The target is EthD, an ethyl tert-butyl ether degradation protein from Gammaproteobacteria.

Target sequence: MNEYVLVVYSNPAPGLEQEYNDWYNNQHLKDVLAQPGYISARRFKLTDFKLDEAMPDPSHQYVAFYNMVTDDPEKALNDMKTRVETGVIGLTEAMAPDFLAFCYAAASPMAYE

Starting nanobody (VHH): QVQLQESGGGLVQAGGSLRLSCAKSGRNLAILGWGWFRQAPGKEREFVAAISEYNGRTNYADSVKGRFTILRDKGMNTAYLQMNSLEPEDTAVYYCAARYFSFSGIGEDYFWGQGTQVTVSS

In silico complex, binder last:
Amino acid sequence: MNEYVLVVYSNPAPGLEQEYNDWYNNQHLKDVLAQPGYISARRFKLTDFKLDEAMPDPSHQYVAFYNMVTDDPEKALNDMKTRVETGVIGLTEAMAPDFLAFCYAAASPMAYE
Amino acid sequence: QVQLQESGGGLVQAGGSLRLSCAKSGRNLAILGWGWFRQAPGKEREFVAAISEYNGRTNYADSVKGRFTILRDKGMNTAYLQMNSLEPEDTAVYYCAARYFSFSGIGEDYFWGQGTQVTVSS
Repeated sequence: MNEYVLVVYSNPAPGLEQEYNDWYNNQHLKDVLAQPGYISARRFKLTDFKLDEAMPDPSHQYVAFYNMVTDDPEKALNDMKTRVETGVIGLTEAMAPDFLAFCYAAASPMAYE
Repeated sequence: QVQLQESGGGLVQAGGSLRLSCAKSGRNLAILGWGWFRQAPGKEREFVAAISEYNGRTNYADSVKGRFTILRDKGMNTAYLQMNSLEPEDTAVYYCAARYFSFSGIGEDYFWGQGTQVTVSS
């Protein structure tokens, strides 16, 4: 059984940031975590802090990390896609449609300080 | 394939009421929100009302605010437009629209109904 992370970049729709965050924090994270293989999640908001001013500006203000443990990541992703498209996992108009989602496999064990 | 079918239009006296219905059938796609639009003869289609499927947040054109109410039956593929205190200026073909999400469609697309005639006589 392998470890993966689903990384989702998104923006609120204009003028709807509070509704977007309320939906994400109070419903969407829970809806995703109810799906098999998705074990934990946390959202982050982009800050003004940069490693270097030459770094390009990102296009999305928020990112969600979903930790996945599954022996079939393709099925886990396809099932998620179907549940979103059929409304079993409800989305909101408060989320802009330009979101991006990427699935990465663990390339190392967890490192500690 | 997704279809939207409006019903409830007709002829009504000024000051009267009508309730329009919109039913979605066909492919099981998630609806993000519903809208009603209208087009009077010789005019462009104009926005009337919208409702979010998720939380029922509504938005109305100023010309109908306080007189019209958009409703949806959450998860039941149905939306409504309750029209009260109708005026001759409300005469138009009324169209139901639904916003849906598909990963293949790069964001959001709309379905449109065929329209239903509402005629308000003085």

The target site spans two helical patches (E19, D22, W23, Q27 and K81, V84, E85, T86), the loop from G87 to F99, and L16 in another loop. Numbering is sequential along each chain, not by an antibody scheme. All structures and binding effects here are computed, not measured. Each variant is built on the template, the best design so far.

## Variant 1: A30->W

Binder A30, in CDR1, rests against target T86 and shares a backbone hydrogen bond with E85. As I read the prediction, A30->W is a non-event for binding, so the template stays. Tryptophan keeps that bond, meets target G87 and G90 and bonds to the L91 backbone, all without evident benefit.

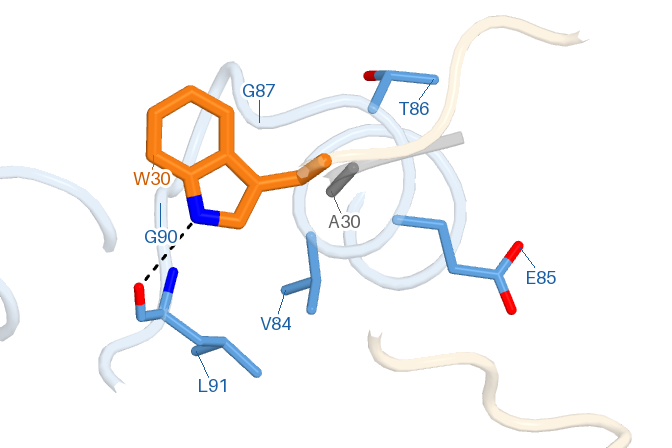
A30->W near target E85, T86 and L91, with the old side chain gray, the new one orange and target residues blue. Dashes in these pictures mark polar contacts in a single prediction; the discussion ignores those that don't recur across predictions.

## Variant 2: Y54->W

Binder Y54, in CDR2, lies against target W23, Q27 and T92. Benchmarked against the template, Y54->W ranks about equally for predicted binding and is not kept. Tryptophan retains target W23 and T92 and trades Q27 for E19 and D22, suggesting that either aromatic ring can cover this patch.

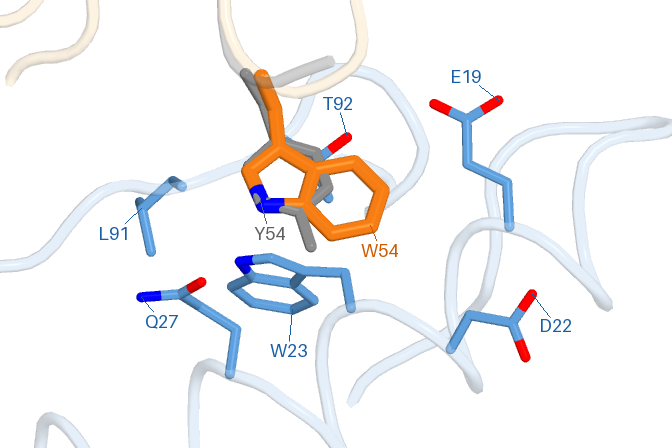
Y54->W beside target E19, D22, W23, Q27 and T92.

## Variant 3: A30->N

Binder A30, which contacts target E85 and T86, becomes asparagine. Our model estimates that this greatly boosts binding, and the variant becomes the template.

N30 keeps the E85 bond, nestles against target G87, G90 and L91, and hydrogen-bonds to the backbones of V84, I89 and L91. An amide both donates and accepts hydrogen bonds, which probably suits this exposed backbone. Elsewhere, binder Y54 gains a hydrogen bond to target D22, and binder R57 a salt bridge to target E93.

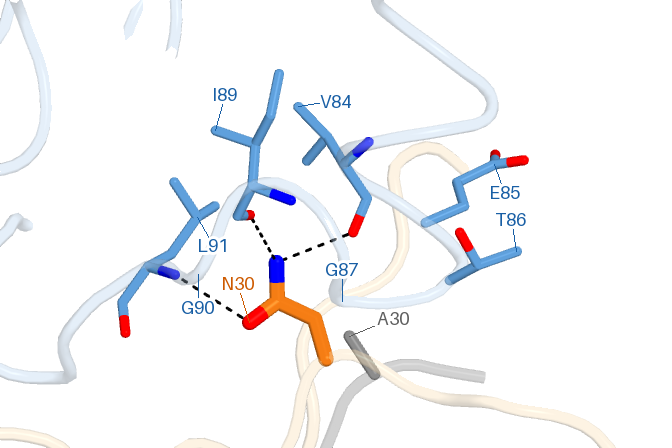
A30->N among target V84, E85, I89 and L91.

## Variant 4: F103->L

Binder F103, in CDR3, covers target K81, V84, E85 and F99. The computed verdict on F103->L is detrimental, so phenylalanine stays. Leucine loses target V84, probably because it spans less surface than the ring.

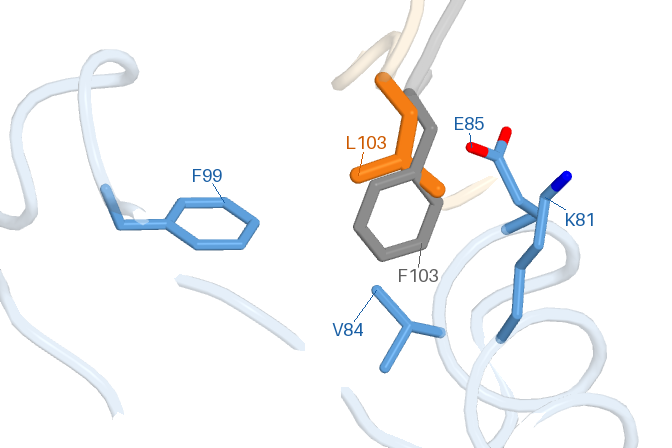
F103->L with target K81, V84, E85 and F99.

## Variant 5: L29->V

Binder L29, in CDR1, only grazes target E85, T86 and G87. The way I see it, L29->V makes no real difference to predicted binding, and the template stands. Valine is just as peripheral, which may explain the tie.

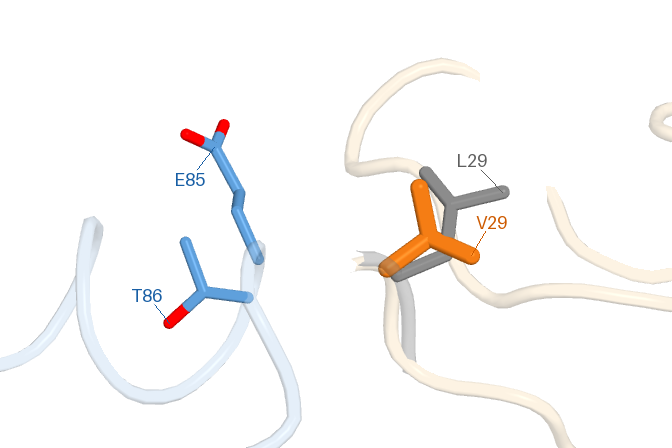
L29->V near target E85 and T86.

## Variant 6: R57->H

Binder R57, in CDR2, touches target L16 and forms salt bridges with E19 and E93. Against the template, R57->H ranks lower for predicted binding and is dropped. Histidine makes no lasting contact, and binder Y54 loses its bond to target D22. A shorter, mostly neutral side chain probably cannot bridge the glutamates.

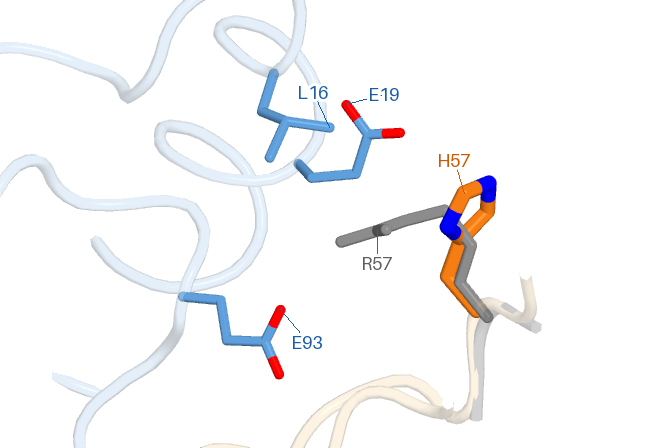
R57->H with target L16, E19 and E93.

## Variant 7: N28->P/L29->V/G105->P

In the binder's CDR1, N28 touches target T86 and L29 skims E85 to G87, while its CDR3 residue G105 has no stable contact. Our model estimates that the combination boosts binding, and all three mutations enter the template.

Their contacts are unchanged, though binder E108 now reaches target P97. The prolines may stiffen the loops in a useful shape, but no single mutation can be credited.

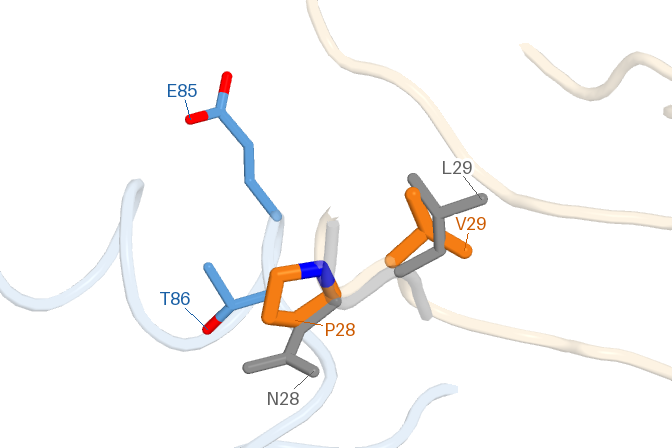
N28->P/L29->V near target E85 and T86.

## Variant 8: F101->L

Binder F101, in CDR3, sits on the hydrophobic cluster of target V84, L91 and F99. The predicted verdict on F101->L is strongly detrimental, and it is discarded. Leucine keeps only L91, and binder F103 also loses target F99. The ring is probably needed to span the cluster.

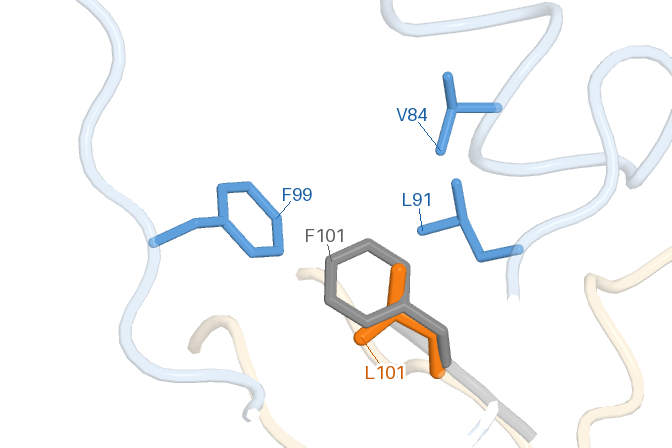
F101->L with target V84, L91 and F99.

## Variant 9: Y54->L

Binder Y54 now contacts target E19, W23, Q27 and T92, and hydrogen-bonds to D22 and the W23 backbone. I read Y54->L as a large loss for predicted binding, so tyrosine stays. Leucine touches only target W23 and T92, without hydrogen bonds. Since tryptophan is tolerated, a broad aromatic face seems to matter.

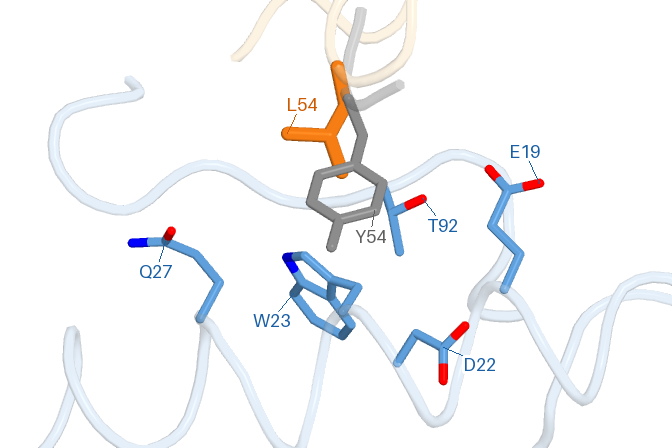
Y54->L beside target E19, D22, W23, Q27 and T92.

## Variant 10: N30->D

Binder N30 bonds to the backbones of target V84, E85, I89 and L91. Compared with the template, N30->D ranks far lower for modelled binding and is set aside. Aspartate packs similarly but loses the V84 and I89 bonds. It lacks the amide's donor group and probably puts negative charge against backbone carbonyls.

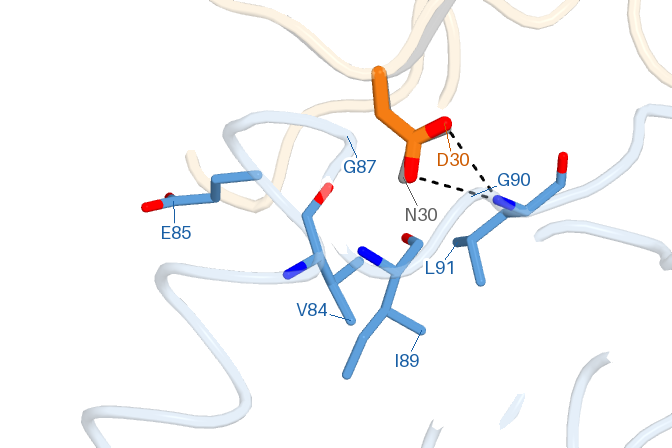
N30->D among target V84, E85, I89 and L91.

## Variant 11: L32->M/N55->V/G107->D

Binder L32 (CDR1) rests on target L91 and T92, N55 (CDR2) hydrogen-bonds to target E19, and G107 (CDR3) brushes target P97. Our model estimates that the combination sharply diminishes binding, so the template holds.

M32 keeps its partners, V55 trades the E19 bond for packing on target E19 and E93 plus a backbone bond to E93, and D107 has no steady partner. Binder N30 also loses target G90 and L91. That disturbance may contribute, but the mutations' effects cannot be separated.

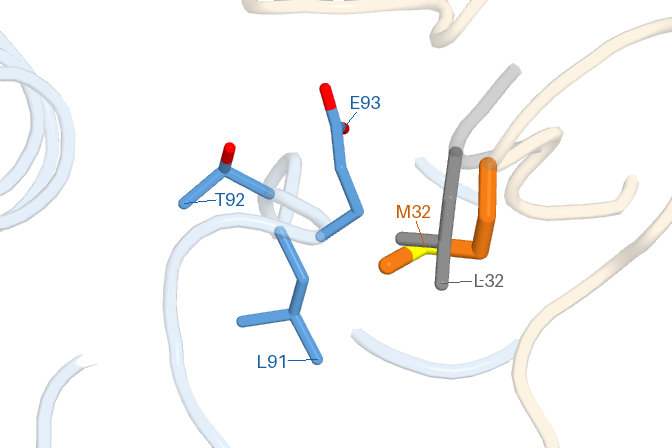
L32->M near target L91, T92 and E93.

## Variant 12: N30->S

Binder N30, whose amide engages the backbones of target V84, I89 and L91, becomes serine. The computed verdict is detrimental, and asparagine stays. Serine contacts only target E85 and is probably too short to reach across the loop.

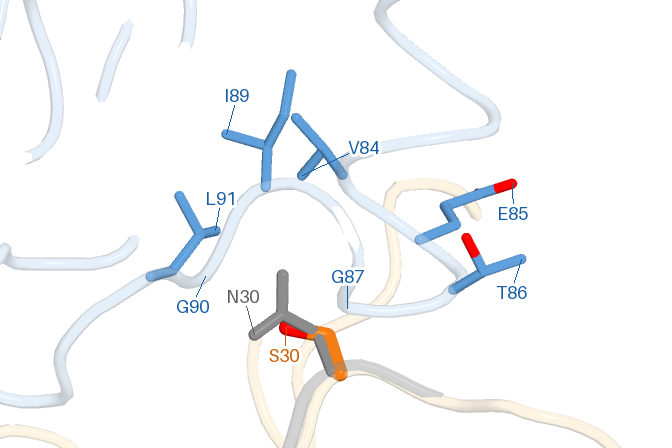
N30->S among target V84, E85, I89 and L91.

## Variant 13: N30->A/S52->T/E108->Q

Binder N30 grips the target backbone between V84 and L91, S52 (CDR2) grazes target E19 and E93, and E108 (CDR3) touches target P97. As I see it, this set is a large loss for predicted binding, and it is not kept.

A30 holds only target E85, T52 and Q108 make glancing contacts, and binder R57 loses target L16 and E93. Removing the N30 amide is a likely cause, given variant 3, but is not isolated here.

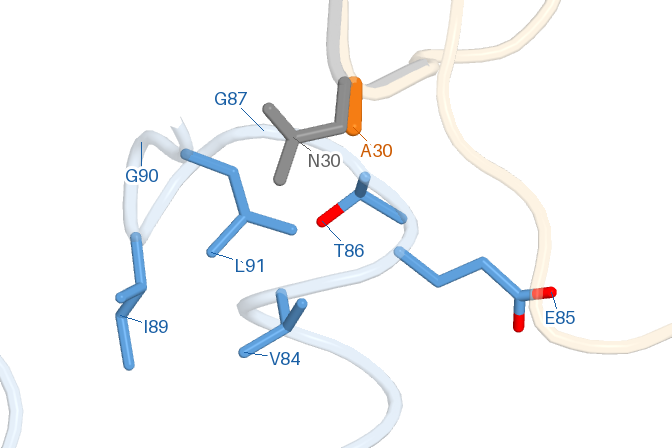
N30->A among target V84, E85, I89 and L91.

## Variant 14: V29->P

Binder V29 lies at the fringe of target E85, T86 and G87. Benchmarked against the template, V29->P ranks far lower for predicted binding and is dropped. No reliable bound arrangement emerges, so contacts cannot explain this. Proline may distort the backbone next to binder N30.

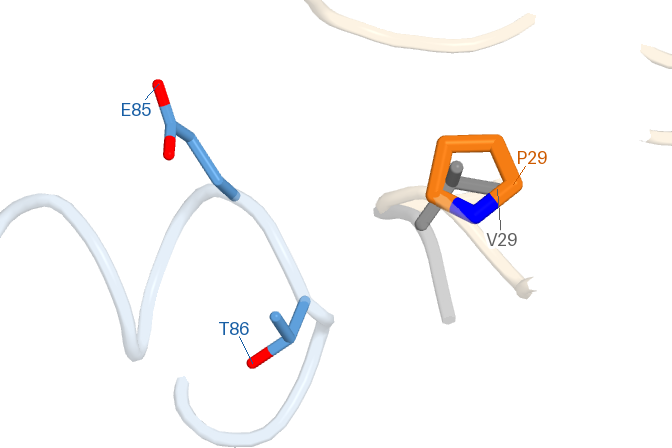
V29->P near target E85 and T86.

## Variant 15: V29->F/L32->A/G107->P

Binder V29 skims target E85 to G87, L32 leans on target L91 and T92, and G107 brushes target P97. Our model estimates that these mutations together greatly diminish binding, and none is kept. The nanobody cannot be placed with confidence, leaving the cause unresolved.

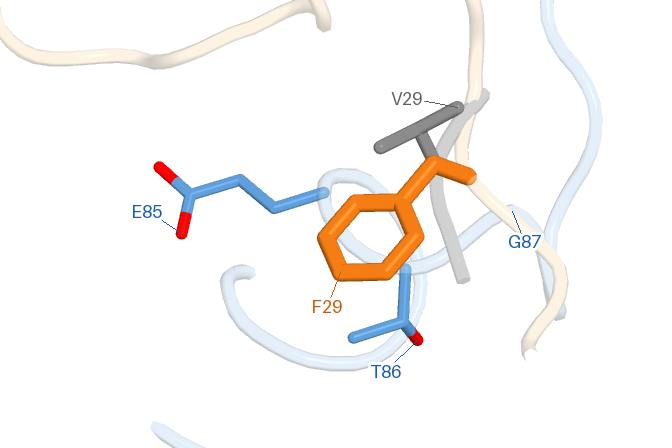
V29->F near target E85, T86 and G87.

## Variant 16: N30->R/L32->V/F103->K

Binder N30 bonds to the target backbone, L32 meets target L91 and T92, and F103 covers target K81, V84, E85 and F99. The predicted verdict is strongly detrimental, and the template stays. The modelled complex is too uncertain to assign contacts. Long cationic side chains may fit poorly at these positions, though that is conjecture.

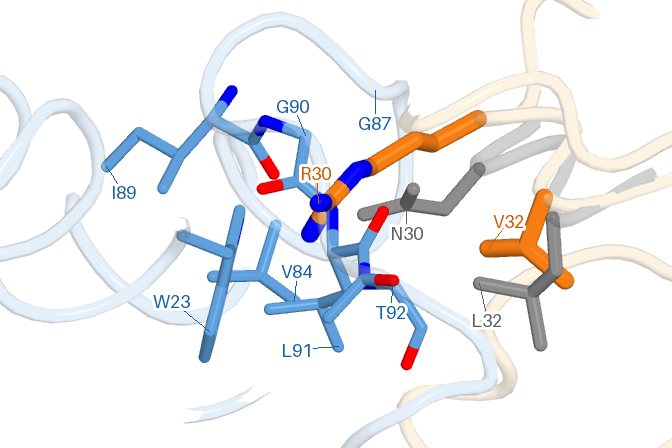
N30->R/L32->V laid onto the template's pose, near target W23, V84, L91 and T92.

## Variant 17: R57->H/I106->V/E108->I

Binder R57 touches target L16 and bridges E19 and E93. In CDR3, I106 grazes target P97 and E108 rests on it. I read the combination as a loss for predicted binding, and it is set aside.

H57 merely brushes target E19, V106 stays marginal, and I108 loses target P97. The missing salt bridges probably contribute, as in variant 6.

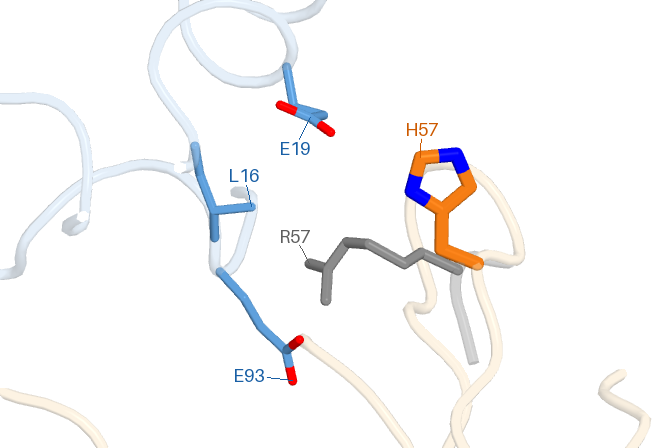
R57->H beside target L16, E19 and E93.

## Variant 18: E108->Y

Binder E108 contacts only target P97. Against the template, E108->Y ranks higher for predicted binding and is carried forward. Tyrosine keeps P97, lies against target E93 and hydrogen-bonds to the T92 and M95 backbones, although binder F103 loses target F99. The ring likely positions its hydroxyl at the loop backbone, and removing a negative charge near E93 may also help.

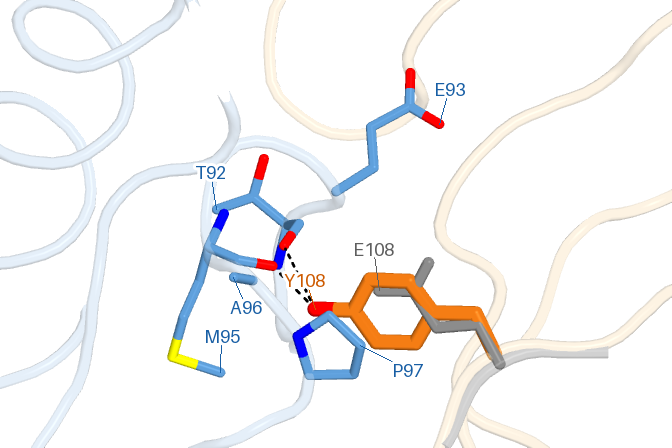
E108->Y with target T92, E93, M95 and P97.

## Variant 19: F101->M

Binder F101 spans target V84, L91 and F99. The computed verdict on F101->M is detrimental, so phenylalanine stays. Methionine keeps target L91 and F99 and adds P97, but like leucine it misses V84. A flat, rigid ring seems to fit this cluster better.

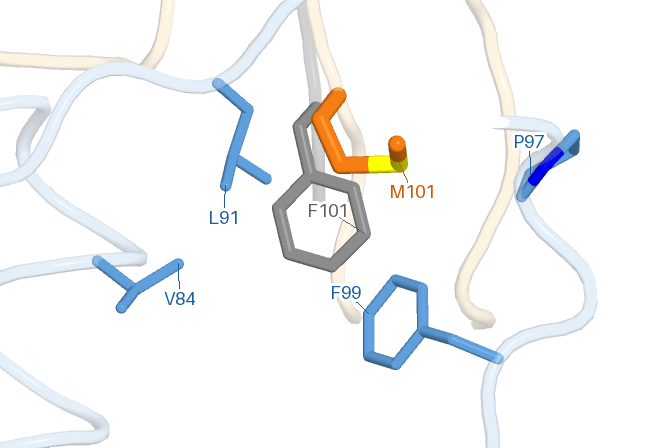
F101->M with target V84, L91, P97 and F99.

## The resulting design

The best design carries N28->P/L29->V/A30->N/G105->P/E108->Y. Its predicted binding is far better than the starting design's, and its interface is modelled with confidence.

Final sequence: QVQLQESGGGLVQAGGSLRLSCAKSGRPVNILGWGWFRQAPGKEREFVAAISEYNGRTNYADSVKGRFTILRDKGMNTAYLQMNSLEPEDTAVYYCAARYFSFSPIGYDYFWGQGTQVTVSS

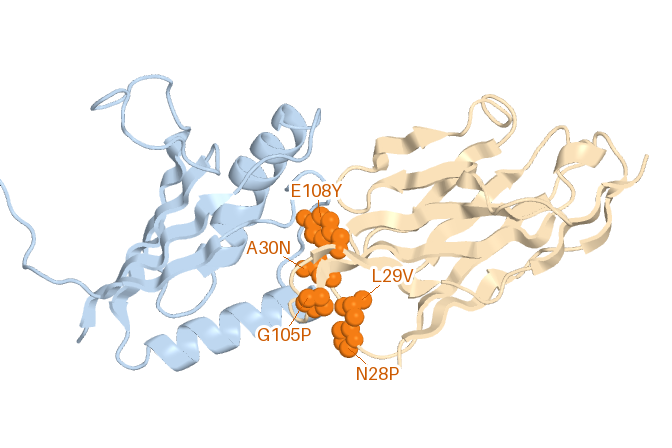
The final complex, with the target pale blue, the binder pale orange and side chains that differ from the start as orange spheres.

## What EthD wants from a binder

The predictions favor hydrogen bonds to the target's exposed backbone, from asparagine at binder position 30 (to V84, I89 and L91) and tyrosine at 108 (to T92 and M95). They also favor aromatic packing, with phenylalanines at 101 and 103 around target V84 and tyrosine or tryptophan at 54 against target W23. Arginine at 57 supplies the reach and charge to pair with target E19 and E93. Prolines at 28 and 105 are favored as a set with valine at 29.

On the binder, the predictions argue against aspartate, serine, alanine or tryptophan in place of N30, leucine at 54, 101 or 103, methionine at 101 and histidine at 57. They also disfavor proline at 29, even though that position hardly meets the target.